Nanobody substitutions against a DUF2922 protein

The target is a DUF2922 domain-containing protein from Isachenkonia alkalipeptolytica. The site spans a helix, neighboring strands and adjoining loops.

Target sequence: MPRLEMNFINSEGSRTRLSMNDAREDLTGNEVKNAMETIIDQDVFDFTQAQSARLVRTTYEDIDLPVE

Starting nanobody: QVQLQESGGGLVQAGGSLTLSCAVSGLTFSTYAMGWFRQAPGKEREFVAAITSRRGNTYYTDSVKGRFTISRDNAKNTVFLQMNSLKPEDTAVYYCAALKSLLRLIVQGRDSAAYWGQGTQVTVSS

In silico complex, binder last:
């Protein structure tokens, strides 16, 4: 499950990033914009602008340890 | 005590229209995002439409885009669902909901209702 990272601008021009784990794999740009506008609409964080966003996927690779 | 009461369901022929209403009491309506969900027999309840509290932004599931319109009247504590061009696959019990987290619904796909209505049956015959 990817992590959604969302970057906002507040009323003072400062940048803030919020993240949500367990994002849907099929999120569209419009859905992400809608999510960010939902956060702004709640007016909890003094955000005025949705700046940018990304989905972050983690992959894991097993590393074989040497045997002695 | 919070109450959500749907009305406007019924039997309609394919291609027809219905307007659902949901009267809300016992909460500060203007601060809640509101949604409509539906459940067809043998299926899980699914998201249909939502509207945010402050800006009135709207979101729809793909199968109803262009046919359904959600709206709200904060002065009357009422949310509406205008359903046009109805199809037999729209047949379901429709539920009004006050959303706890529209954000989680959008991003994680999880049911996020704080309060549910009792449901109203919509039946579309062909």
């Amino acid at each position: 499950m990817p992590r959604l990272e969302m970057n906002f601008i507040n009323s003072e021009g400062s940048r803030t990033r919020l993240s949500m784990n367990d994002a849907r794999e099929d999120l569209t740009g419009n859905e992400v914009k809608n999510a960010m506008e939902t956060i702004i609409d709640q007016d909890v964080f003094d955000f005025t602008q949705a700046q940018s966003a990304r989905l972050v996927r983690t992959t894991y690779e097993d590393i074989d340890l040497p045997v002695e | 005590q919070v109450q959500l009461q749907e009305s406007g369901g019924g039997l309609v022929q394919a291609g027809g229209s219905l307007t659902l209403s949901c009267a809300v009491s016992g909460l500060t309506f203007s601060t809640y995002a509101m949604g409509w969900f539906r459940q067809a027999p043998g299926k899980e309840r699914e998201f249909v439409a939502a509207i945010t509290s402050r800006r009135g932004n709207t979101y729809y599931t793909d199968s109803v885009k262009g046919r359904f319109t959600i709206s709200r009247d904060n002065a009357k504590n009422t949310v509406f669902l205008q359903m046009n061009s109805l199809k037999p696959e729209d047949t379901a019990v429709y539920y009004c909901a006050a959303l706890k987290s529209l954000l989680r619904l959008i991003v994680q796909g999880r049911d996020s209702a704080a309060y549910w209505g009792q449901g109203t049956q919509v039946t579309v015959s062909s």

All structures and binding effects here are computed, not observed experimentally. Numbering runs sequentially along each chain, without an antibody scheme. Substitutions are always in the nanobody, and each mutant is compared with the parent sequence, meaning the best design so far.

The first mutant is N57T in CDR2, where Asn57 only grazes the target's Glu37. Its predicted affinity class is unaltered. Threonine brushes the target's Asp41 instead, so one marginal contact seems to replace another. The parent sequence stays.

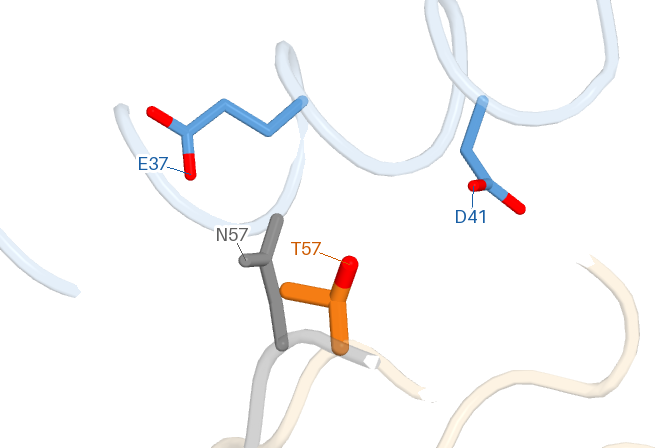
N57T near the target's Glu37 and Asp41, with the old side chain gray, the new one orange and target residues blue. The close-ups each come from a single predicted structure, whose polar contacts are dashed; the discussion ignores those that don't recur across predictions.

Next is R54T+V107Q. Arg54 in CDR2 forms a salt bridge with the target's Asp43, rests against Asp41 and hydrogen-bonds to it through its own backbone. Val107 in CDR3 sits against the target's Leu4, Met20 and Ala23 and pairs backbones with Arg24. Binding-wise, this mutant is predicted to be severely impaired, and it is dropped. It cannot be placed reliably on the target. Losing the salt bridge or putting an amide among nonpolar residues could each be responsible.

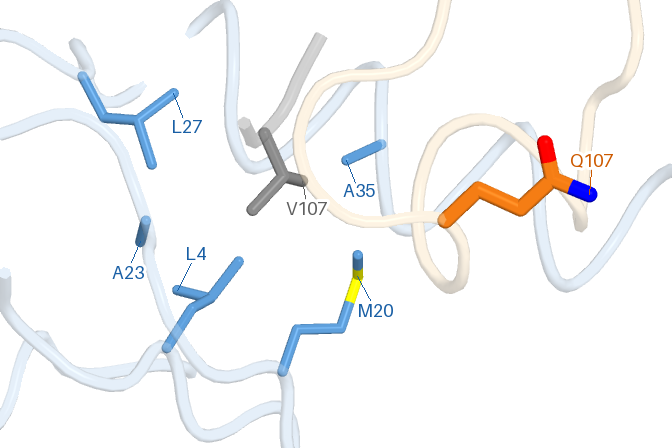
V107Q, overlaid on the parent's pose, among the target's Leu4, Met20 and Ala23.

R54H+V107M changes the same pair, the Asp43 salt bridge partner and the valine beside Leu4. Due to these substitutions, the modelled interaction is badly undermined, so neither is kept. The binding geometry is again uncertain. Histidine is shorter than arginine and mostly uncharged, while methionine is nonpolar but longer than valine, so either could fit poorly.

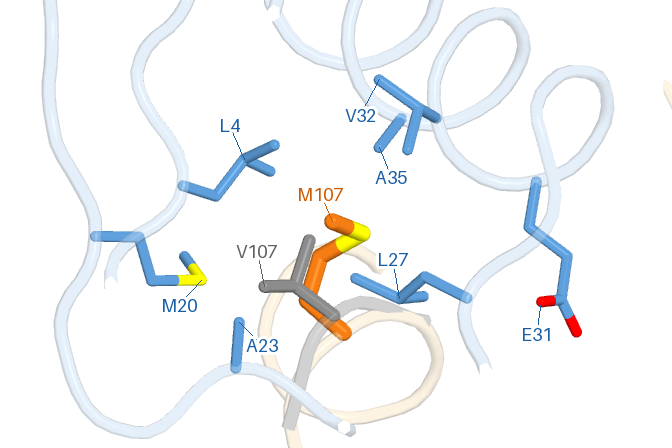
V107M with the target's Leu4, Met20, Ala23 and Leu27.

In T52N+I106L, Thr52 of CDR2 starts out lightly touching the target's Thr38 and Asp41. Ile106 of CDR3 lies against the target helix at Glu31, Asn34 and Ala35, with a hydrogen bond from its backbone to Arg24. The predicted effect on binding is a reduction, and the pair is discarded. No dependable pose emerges. Leucine branches differently from isoleucine and may suit the helix less well, though T52N could also contribute.

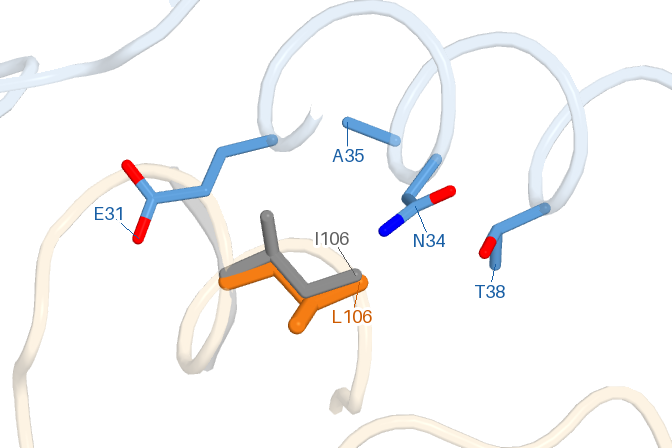
I106L beside the target's Glu31, Asn34, Ala35 and Thr38.

I106T changes only that helix-facing isoleucine. What it does to predicted binding is weaken it sharply, so Ile106 stays. The model cannot settle on a placement. Threonine keeps the beta branch but is smaller and polar, which suggests that nonpolar bulk matters against the target's Ala35 and its neighbors.

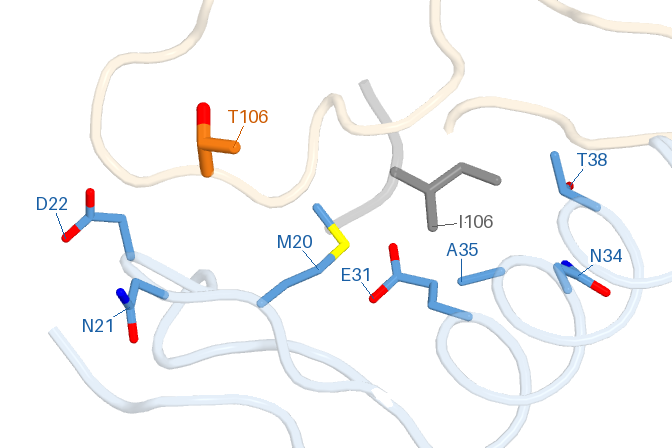
I106T, overlaid on the parent's pose, near the target's Glu31, Asn34 and Ala35.

I106L+Q108N alters the same isoleucine along with Gln108, which leans on the target's Met20 and hydrogen-bonds to the Asn21 backbone. The predicted affinity class is compromised, and the parent sequence stands. The pose is unresolved. Asparagine may be too short for that bond, but both mutants carrying I106L fare worse, making leucine a plausible, unproven cause.

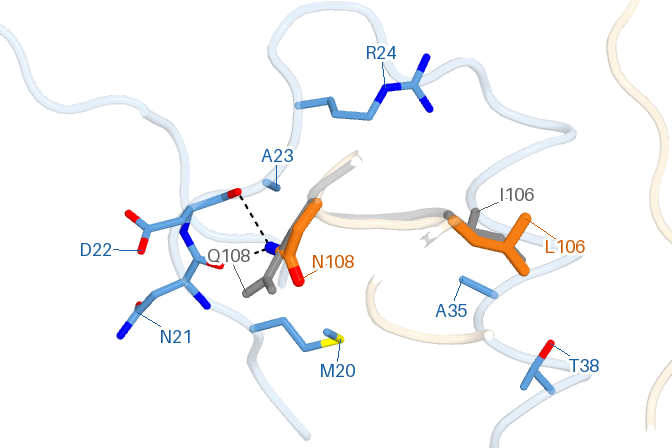
I106L+Q108N with the target's Met20, Asn21, Arg24 and Ala35.

R104W+I106Y puts aromatics in place of Arg104, which just reaches the target's Met20, and Ile106 on the helix. Binding-wise, the mutant is predicted to be heavily impaired, and it is set aside. With no trustworthy pose, crowding by either ring is only a guess.

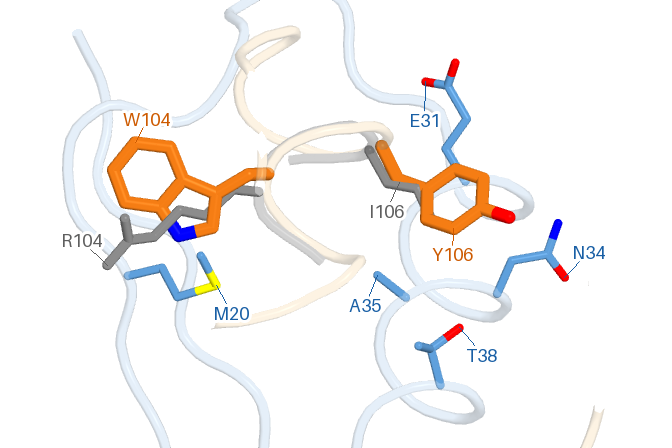
R104W+I106Y near the target's Met20, Glu31, Asn34 and Ala35.

Q108R replaces the glutamine that contacts the target's Met20 and Asn21. With this substitution, the modelled interaction is essentially undisturbed, and Gln108 is retained. Arginine keeps the bond to the Asn21 backbone and lies against Asp22 instead of Met20. A long hydrogen-bond donor appears sufficient, and the added charge brings no evident benefit.

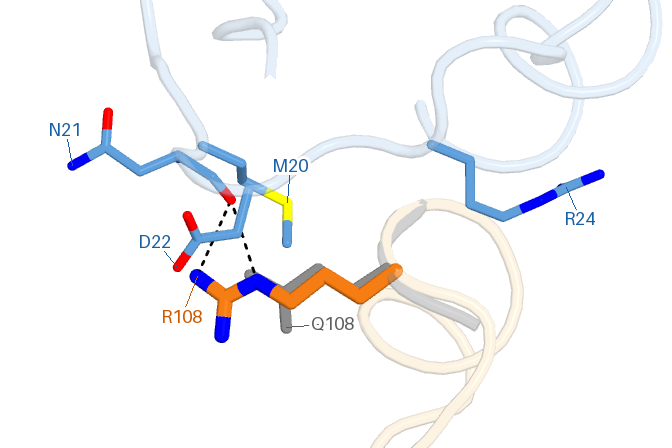
Q108R beside the target's Met20, Asn21, Asp22 and Arg24.

S53K+Y59N returns to CDR2, where Ser53 skims the target's Asp41 and Tyr59 rests on its Asn34. The predicted effect on binding is neutral, so neither carries forward. Lys53 hydrogen-bonds to Asp41 through its backbone, and Asn59 keeps the Asn34 contact while adding a hydrogen bond. Such bonds may gain little if they merely replace bonds to water.

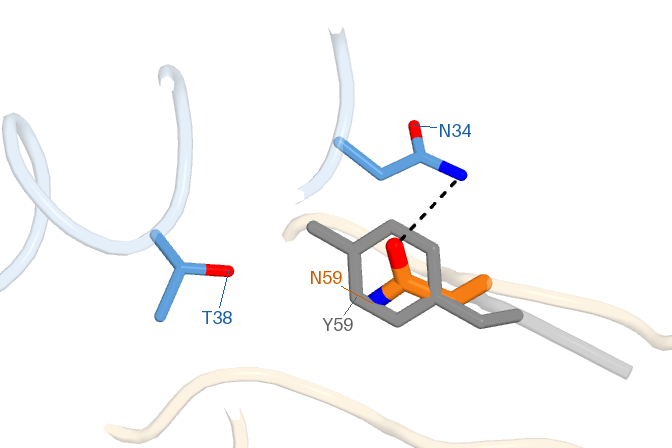
Y59N next to the target's Asn34 and Thr38.

N57A+V107Y removes the asparagine at the fringe of the target's Glu37 and the valine nestled against its Leu4, Met20 and Ala23. What this does to computed binding is weaken it greatly, and the mutant is abandoned. Its placement is uncertain. Since position 57 tolerated threonine, the likelier cause is tyrosine overfilling valine's space, though it is not tested alone.

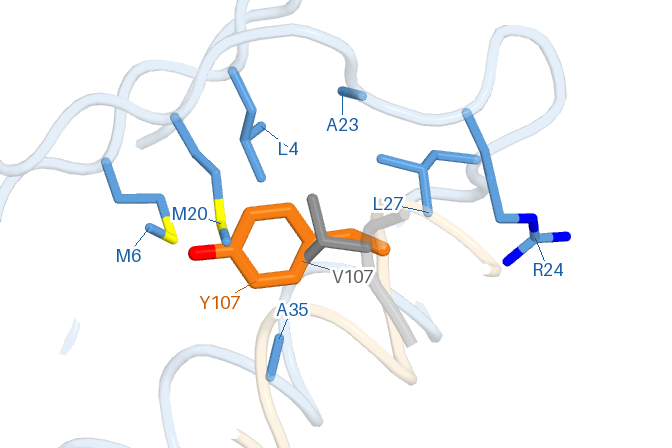
V107Y among the target's Leu4, Met6, Met20, Ala23 and Leu27.

Y59F takes the hydroxyl off the tyrosine resting on the target's Asn34. The predicted affinity class is unaltered, leaving the parent sequence in place. Phenylalanine makes the same contact, so the hydroxyl looks dispensable.

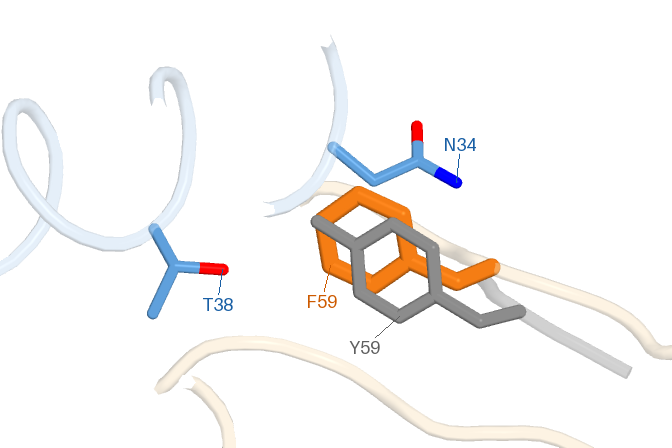
Y59F next to the target's Asn34 and Thr38.

S53A+R55L changes two residues at the target's Asp41. Ser53 touches it faintly, while Arg55 lies against it and hydrogen-bonds to it through the backbone. Binding-wise, the mutant is predicted to be improved, and it becomes the parent sequence. Ala53 remains a faint contact, Leu55 keeps both of arginine's interactions, and the nanobody's Arg54 gains a hydrogen bond to the target's Ile40 backbone. Position 55 apparently needs no positive charge. The loop may sit better, but neither substitution can be credited separately.

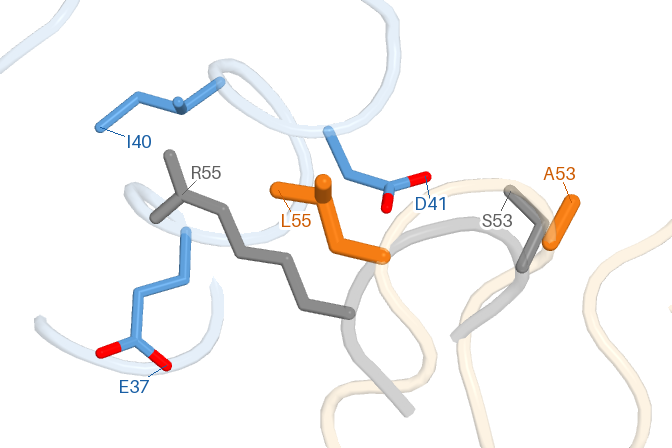
S53A+R55L near the target's Glu37, Ile40 and Asp41.

On this background, V107I adds one carbon to the valine facing the target's Leu4, Met20 and Ala23. Due to V107I, the modelled interaction is severely undermined, so valine stays. Even this conservative change leaves no reliable pose. The space seems tightly sized, which would also fit the results with glutamine, methionine and tyrosine, all larger than valine.

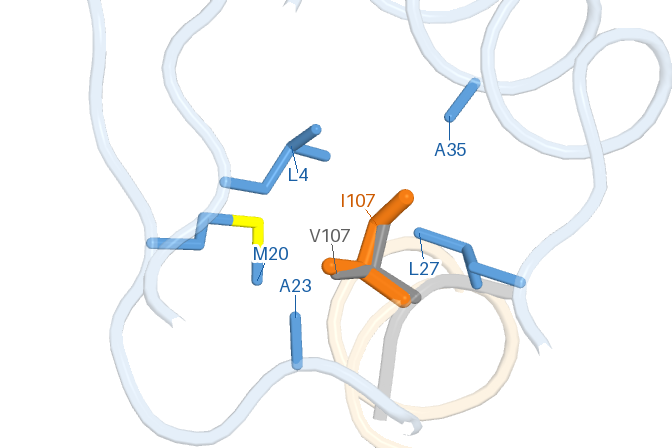
V107I among the target's Leu4, Met20, Ala23, Leu27 and Ala35.

L102Y+G109S alters two CDR3 residues with only glancing contacts in the current parent, Leu102 with the target's Thr38 and Gly109 with its Arg24. The predicted effect on binding is a large reduction, and both are discarded. The pose is undetermined, and those light contacts do not explain the loss. Tyrosine's bulk or the loss of glycine's backbone freedom might disturb the loop.

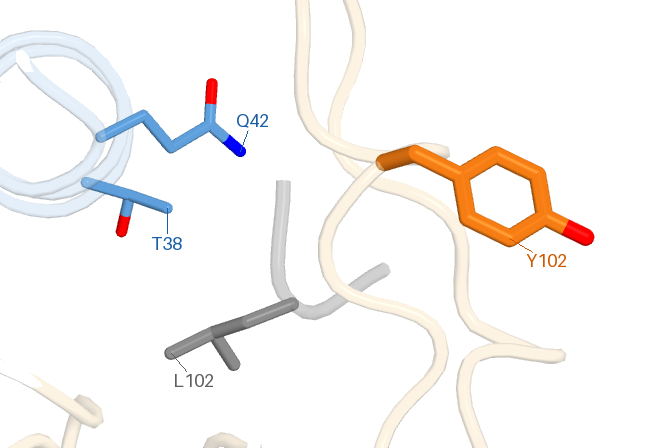
L102Y, overlaid on the parent's pose, near the target's Thr38 and Gln42.

T58P+Y59T replaces Thr58, which has no consistent target contact, and Tyr59, which sits on the target's Asn34. What the pair does to predicted binding is strengthen it, making this the new parent sequence. Pro58 brushes Asn34 and Thr59 keeps the contact with it. The nanobody's Thr52 and Asn57 now press against the target's Thr38 and Glu37, respectively. A stiffer backbone, a smaller side chain or both may let CDR2 settle against the helix.

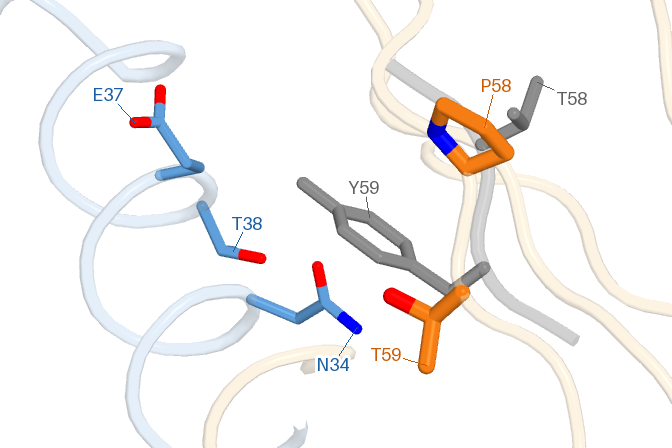
T58P+Y59T alongside the target's Asn34, Glu37 and Thr38.

L103F enlarges the CDR3 leucine that contacts the target's Met20, Ala35 and Ile39. The predicted affinity class is improved, and the substitution is kept. Phenylalanine holds those contacts and also reaches the target's Met6. Contact with Met20 is gained by the nanobody's Arg104 and lost by its Val107. The ring probably fills the nonpolar space between helix and strands more completely.

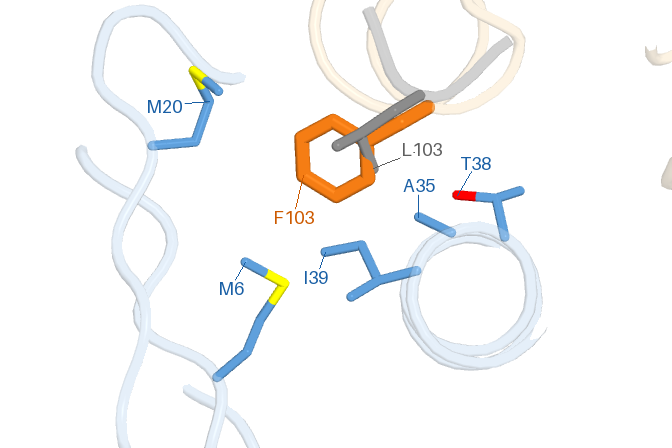
L103F among the target's Met6, Met20, Ala35, Thr38 and Ile39.

The best design overall is therefore S53A+R55L+T58P+Y59T+L103F. It is predicted to bind far better than the starting nanobody, with a confidently modelled interface.

Final nanobody: QVQLQESGGGLVQAGGSLTLSCAVSGLTFSTYAMGWFRQAPGKEREFVAAITARLGNPTYTDSVKGRFTISRDNAKNTVFLQMNSLKPEDTAVYYCAALKSLFRLIVQGRDSAAYWGQGTQVTVSS

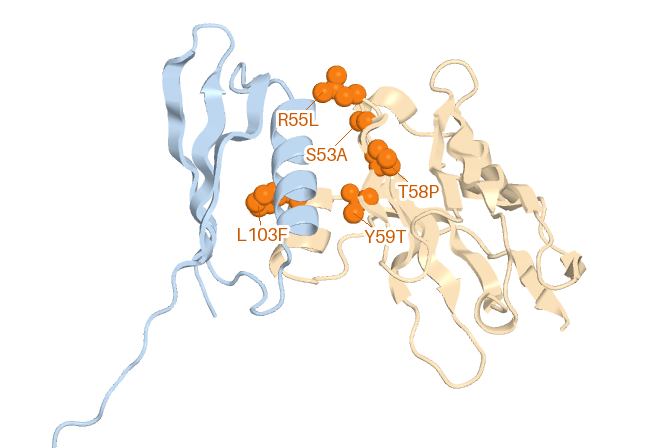
The final complex, with the target pale blue, the nanobody pale orange and the substituted side chains as orange spheres.

For this target, the predictions favor a closely fitted nonpolar core from CDR3. That means phenylalanine at nanobody position 103 reaching toward the target's Met6, isoleucine at 106 against the helix, and valine at 107 beside Leu4 and Ala23, with the backbone at 106 and 107 bonding to Arg24. Position 108 accepts a long donor, glutamine or arginine, for the target's Asn21 backbone.

In CDR2, they favor backbone hydrogen bonds to the target's Asp41 and an arginine at 54 bridging to Asp43, although that arginine is never changed alone. Ala53 with Leu55 and Pro58 with Thr59 are favored as pairs, and positions 57 and 59 are comparatively forgiving. The changes to avoid are anything larger than valine at 107, a small polar residue or probably any other replacement at 106, and tyrosine at 102 combined with serine at 109.